# Designing a minibinder against a bacterial polymer-forming cytoskeletal protein

A lone arginine sits in a loop of the binding site on this bacterial polymer-forming cytoskeletal protein, beside strands that mix hydrophobic and polar side chains. All structures and binding effects here are computed, not measured, and may be mistaken.

Target: MDEFTHIINGMDIEGVLNGGDLPVLVDGRFTGEIHAEKVTLGEHGMFVGKLFASSVEISGHFNGELVCDSLNVGSTGKIEGSVKADTLSIDLGAEVMGSIGRCS

Starting binder, the first lead: SNLLNFLFRVKFERPSYEPEDEGEEDKPLKVHLRGKKGKTIDLDVYFDKNGKLKIRIRAKNVSEKEKERIRKILDEKGVEYEFLEN

The predicted pose of the binder on its target:
Amino acid sequence: MDEFTHIINGMDIEGVLNGGDLPVLVDGRFTGEIHAEKVTLGEHGMFVGKLFASSVEISGHFNGELVCDSLNVGSTGKIEGSVKADTLSIDLGAEVMGSIGRCS
Amino acid sequence: SNLLNFLFRVKFERPSYEPEDEGEEDKPLKVHLRGKKGKTIDLDVYFDKNGKLKIRIRAKNVSEKEKERIRKILDEKGVEYEFLEN
């Protein structure tokens, strides 16, 4: 079983999370900053703030600044704010609003 | 549709840093939009040496009617675009 950081549904956390090389799965509410190699915002997850990672998958609700190399937005995902990435993949049903550009 | 909403609601911004070399264009932002029944729309979004926004579009299984809607949105936004063959 691989190690990972999991913010479970029902948790409500504010702060700065450094997941390092371990995946971070957000199924609860998070406000603040996350830095990690890989972050997944689950279908029930709500994130407000700044997200910095190499790989991000969004299936919940994100509001704020998202910076990554590769972003996948699932059919239930909603992003509001700004996105900086090299590649975006957006599934049918996903909502993306605001500004988008390359990270570099 | 999902594509039309994306193009309608999103503003593309140029990176804050850029090379000073004349004649070089920015690396493209690659956007992959997935739809029903194998419909896909792939965008290369970039800014030319003068800072003008340009989009190259590859559309698979997309009707001519939907392509015309895409053209109308991009024309209204003043975006230069080109549909490419797959």

Substitutions are always in the 86-residue binder.

## Variant 1

Problem: What does N2I/K30I/V31F/H32V do to the starting design?

Solution: It falls far behind in the prediction, with no reliable binding arrangement. Originally, binder N2 hydrogen-bonds to target D91, while K30 and H32 in the binder's first strand pair with the backbone of target D86, L88 and I90. Altering three consecutive strand residues may disrupt that pairing.

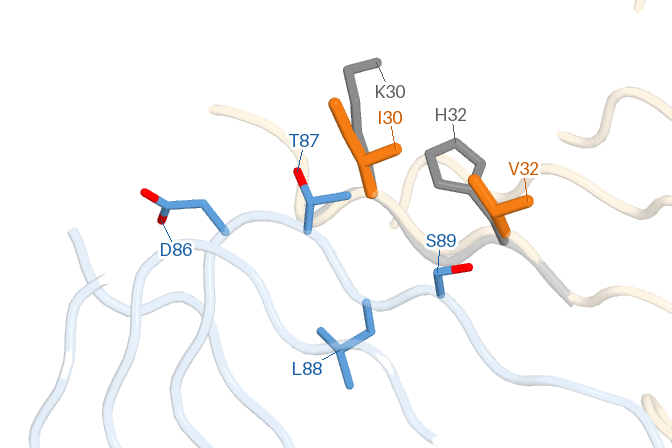
H32V and K30I near target D86, T87, L88 and S89, with old side chains gray, new ones orange and target residues blue. In every panel, a dashed line is a polar contact in that particular model; the text follows the consensus of the predictions, so the two can differ.

## Variant 2

Problem: How does F12W/K27D/K30M/V31D fare?

Solution: It is expected to hurt binding badly, and its placement is uncertain. In the lead, binder V31 rests against target L88, a hydrophobic neighbor that probably suits aspartate poorly.

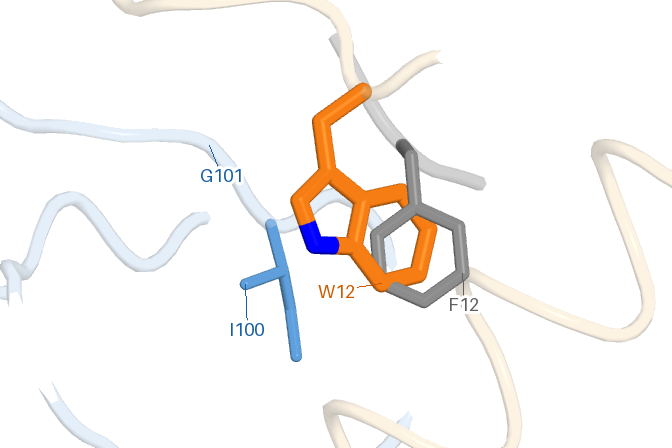
F12W near target I100 and G101, with the variant overlaid on the earlier design's pose.

## Variant 3

Problem: What follows from F6E/F12M/E13M/R34Y?

Solution: Binding is predicted to be severely impaired, and no dependable complex emerges. The substitutions remove helix residue F6, which covers target I90, V96 and I100, and strand residue R34, which forms a salt bridge with target D91. Either loss could matter.

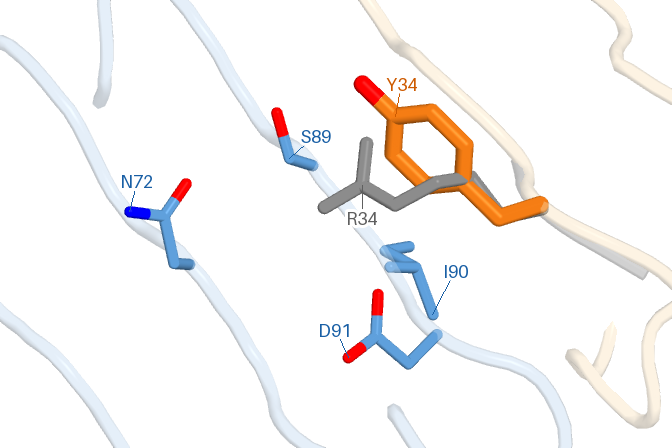
R34Y near target N72, S89, I90 and D91.

## Variant 4

Problem: What is the effect of N2I/K27W/L29R/K30N?

Solution: This variant comes out far behind, without a trustworthy predicted pose. Binder L29 normally lies against target D86, G101 and R102, so an arginine there might crowd the site or repel R102.

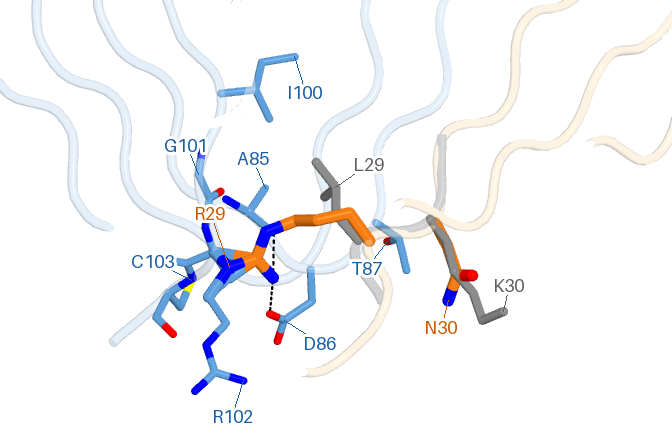
L29R and K30N near target A85–T87 and I100–C103.

## Variant 5

Problem: How does K11E/L29I/F47W/K60R compare?

Solution: It is predicted to improve binding, and all four substitutions carry forward. Binder I29 trades leucine's contact with target D86 for hydrophobic I100, plausibly a better match. Loop residue E11 keeps the backbone bonds to target G98 and I100, while W47 and R60 make no lasting target contact. No substitution can be credited alone.

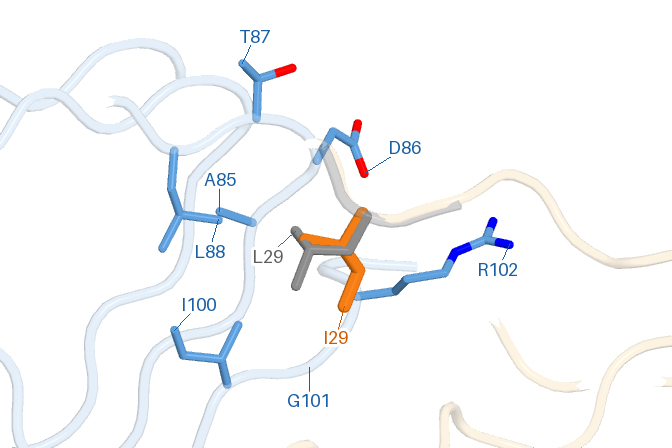
L29I near target A85–L88 and I100–R102.

## Variant 6

Problem: What happens with N2G/E11Q/F12Y/K36Y?

Solution: Predicted binding is about unchanged, so the current lead stays. Binder Q11 preserves the backbone bonds, Y12 still meets target I100, and Y36 still meets L92. As G2 withdraws from target L92, binder L3 makes contact, perhaps compensating.

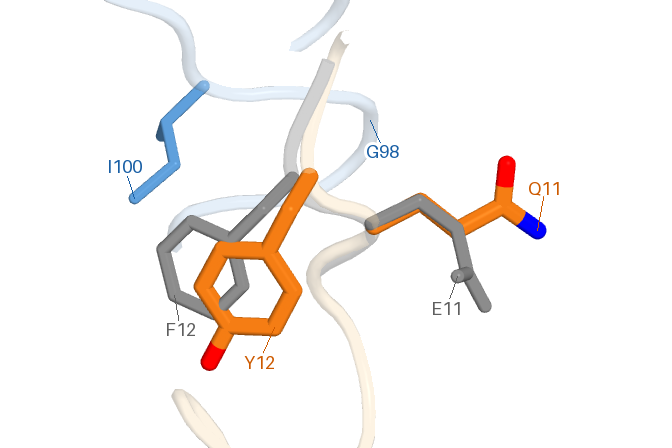
E11Q and F12Y near target G98 and I100.

## Variant 7

Problem: Where does F6Y/R9Q/K30T/R34E rank?

Solution: It lands far behind in the prediction. Binder Y6 retains phenylalanine's contacts and T30 adds hydrogen bonds to target D86 and T87. However, the salt bridges from binder R9 to target E95 and from R34 to D91 disappear, and E34 may repel D91.

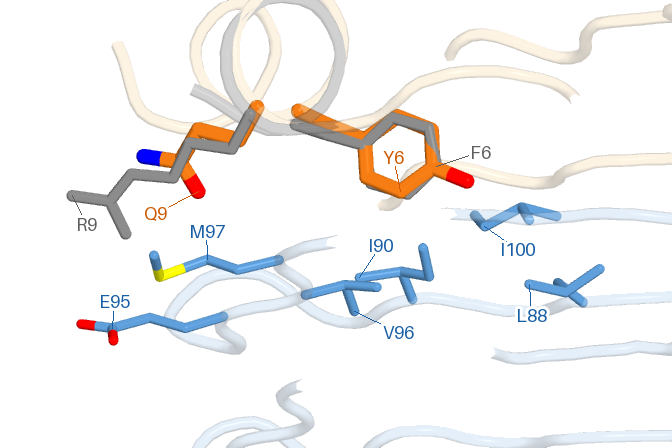
F6Y and R9Q near target L88, I90, E95, V96, M97 and I100.

## Variant 8

Problem: What does F6I/F12L/E18K/V31T change?

Solution: It is expected to hurt considerably. Binder I6 no longer reaches target I100, L12 only grazes it, and I29 loses it too. T31 also loosens contact with target L88. Smaller or more polar side chains apparently leave this hydrophobic surface poorly covered.

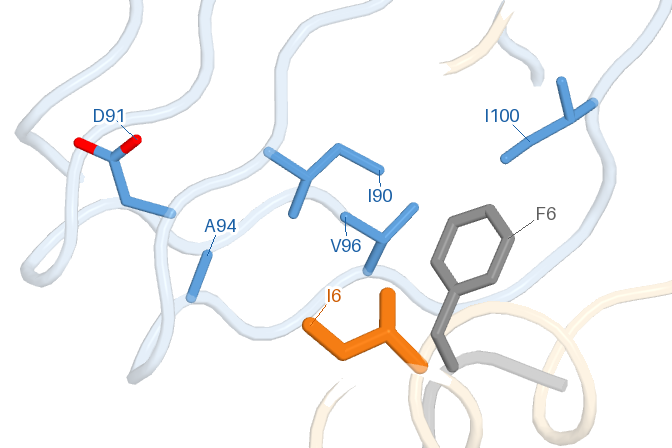
F6I near target I90, D91, A94, V96 and I100.

## Variant 9

Problem: How does R9L/V10S/E18Y/I29L perform?

Solution: The variant comes out behind in the prediction. Binder L9 loses both the salt bridge to target E95 and the backbone bond to G98. Small, polar S10 only brushes target V96 and I100, and restoring L29 gives up its I100 contact. Thinner hydrophobic packing is again a plausible cause.

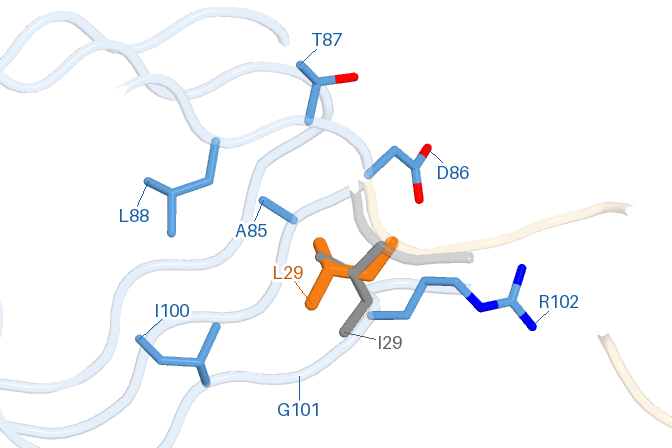
I29L near target A85–L88 and I100–R102.

## Variant 10

Problem: What comes of R9T/V10W/K27D/R34W?

Solution: It is predicted to impair binding sharply. Yet binder W10 spreads over more of the target, reaching V83, and D27 forms a salt bridge with target R102. The bridges to target E95 and D91 are lost, so the added contacts may simply not compensate.

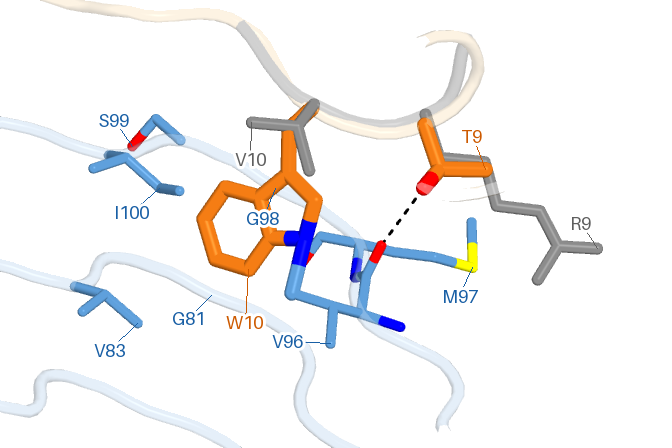
V10W and R9T near target G81, V83 and V96–I100.

## Variant 11

Problem: How does E11R/K27Y/K30D/K36R measure up?

Solution: These substitutions are expected to hurt. The backbone bonds at binder positions 11 and 30 persist, and R36 still meets target L92, so the contacts offer little explanation. Placing D30 near target D86 might cause repulsion.

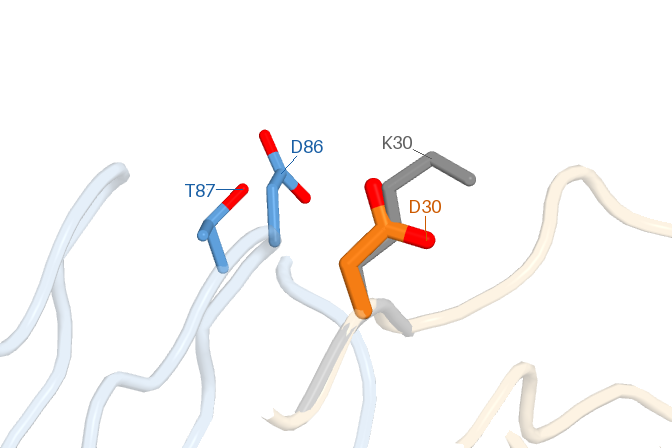
K30D near target D86 and T87.

## Variant 12

Problem: What results from R9N/D26G/K54H/E82I?

Solution: The prediction is roughly level with the current lead, which stays. Binder N9 gives up the salt bridge to target E95 but keeps the M97 contact and G98 backbone bond, suggesting that this bridge is dispensable. The other positions have little or no target contact.

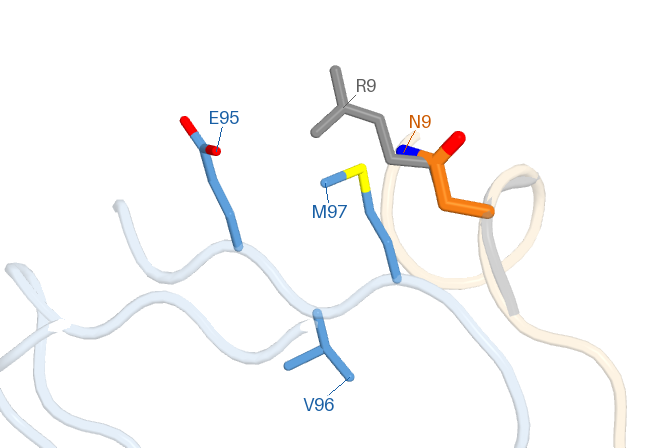
R9N near target E95, V96 and M97.

## Variant 13

Problem: What is the outcome of S16E/D26S/K36P/I55M?

Solution: It comes out ahead in the prediction and becomes the current lead. Binder P36 only skims target L92, and the other new residues make no steady target contact, so the gain may be indirect. Binder E13 gains a salt bridge to target K84, L3 meets L92, and V10 reaches M97. Meanwhile, binder F6 loses target V96 and V31 loses L88.

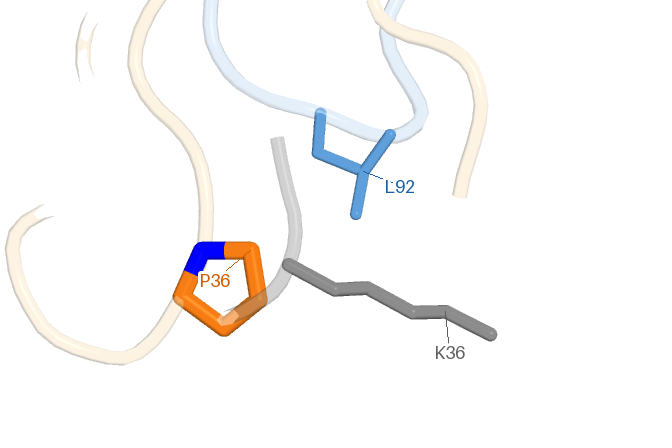
K36P near target L92.

## Variant 14

Problem: How does the current lead respond to L3V/V10D/I29V/H32Y?

Solution: Predicted binding is greatly impaired, and the binder's position is unreliable. D10 puts a charge where valine lay against target V96, M97 and I100, while V29 shortens another side chain touching I100. Both could weaken the hydrophobic packing.

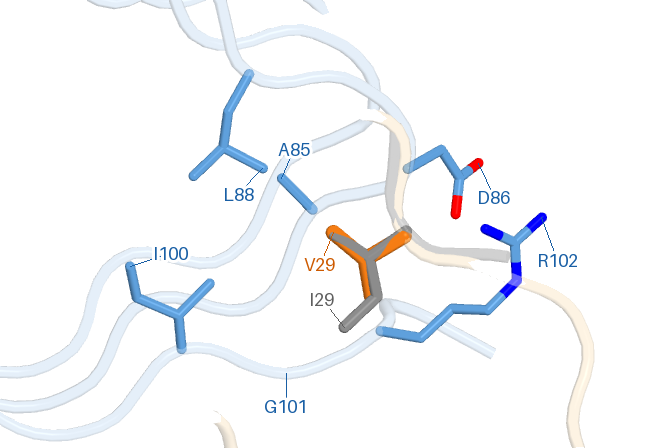
I29V near target A85, D86, L88 and I100–R102.

## Variant 15

Problem: What does R9I/I29S/L33I/R34E do?

Solution: It trails far behind in the prediction, with no convincing bound structure. Serine at binder position 29 offers little to target I100, I33 reshapes a side chain that met I90, and E34 reverses the charge facing D91. Their separate effects are unknown.

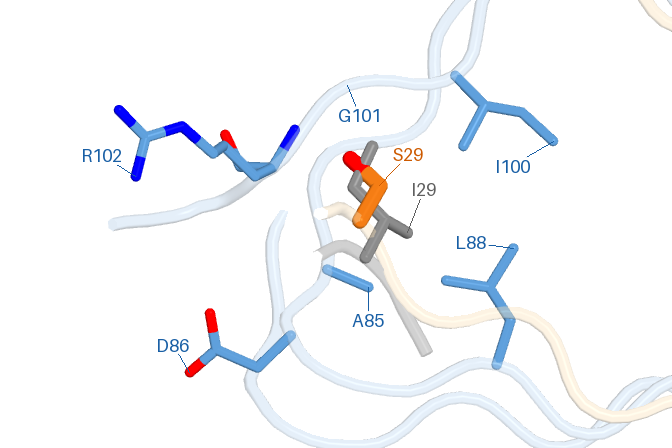
I29S near target A85, D86, L88 and I100–R102.

## Variant 16

Problem: How does L3R/F6P/P28E/R34E turn out?

Solution: A large loss of binding is predicted. Binder R3 scarcely reaches target L92, while P6 loses I100 and may distort the helix. E28 and E34 keep their backbone bonds, but the salt bridge to target D91 is gone.

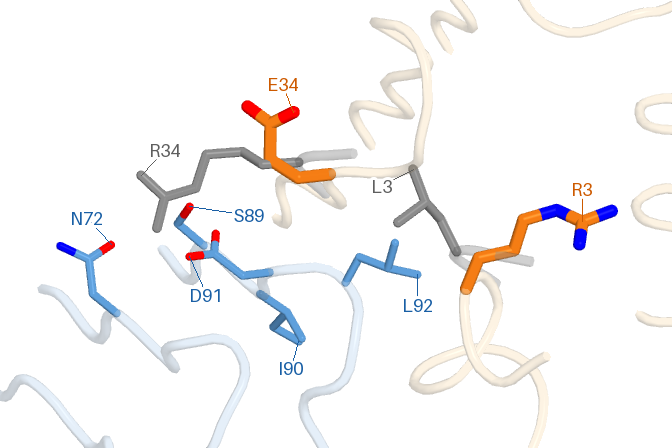
R34E and L3R near target N72 and S89–L92.

## Variant 17

Problem: What is the effect of R9L/V10L/E11K/K30I?

Solution: It is expected to hurt substantially. Binder L9 loses the backbone bond to target G98 and most of its M97 contact, and E13 loses its bridge to K84. L10, K11 and I30 preserve their positions' contacts, so the problem may be a subtle shift of the helix end and following loop.

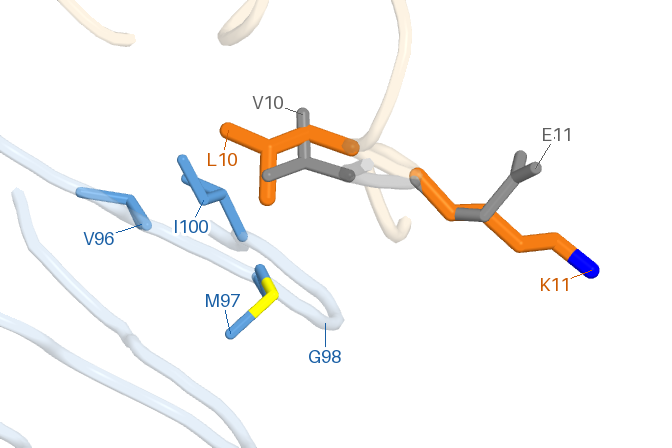
V10L and E11K near target V96, M97, G98 and I100.

## What this target wants

The best design is variant 13, which carries K11E/S16E/D26S/L29I/K36P/F47W/I55M/K60R. It comes out far ahead of the start in the prediction, with a confidently modelled interface.

Final binder: SNLLNFLFRVEFERPEYEPEDEGEESKPIKVHLRGPKGKTIDLDVYWDKNGKLKMRIRARNVSEKEKERIRKILDEKGVEYEFLEN

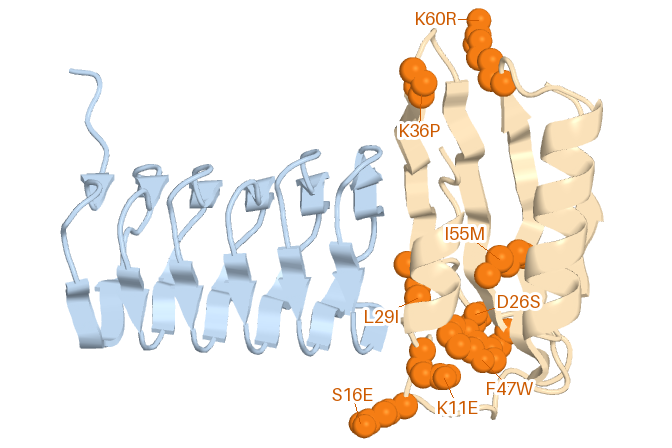
The final complex, with the target pale blue, the binder pale orange and side chains that differ from the start as orange spheres.

The predictions favor backbone pairing along two stretches of the target. Binder positions 30, 32 and 34 bond to target D86, L88, I90 and L92, while positions 9, 11 and 13 bond to G98 and I100.

They also favor closely fitted hydrophobic side chains. Binder F6, V10, F12 and I29 surround target I100, F6 and L33 cover I90, and L3 meets L92. Among charges, they favor binder R34 opposite target D91 and E13 opposite K84. Asparagine at position 9, glutamine at 11 and tyrosine at 12 appear tolerated.

Every variant that replaces binder F6, V10, K30, V31 or R34 falls behind, although always alongside other substitutions. The predictions therefore argue for keeping these residues, and against small polar or charged side chains on the hydrophobic patch, an acid facing target D91, or extra contacts gained at the expense of established ones.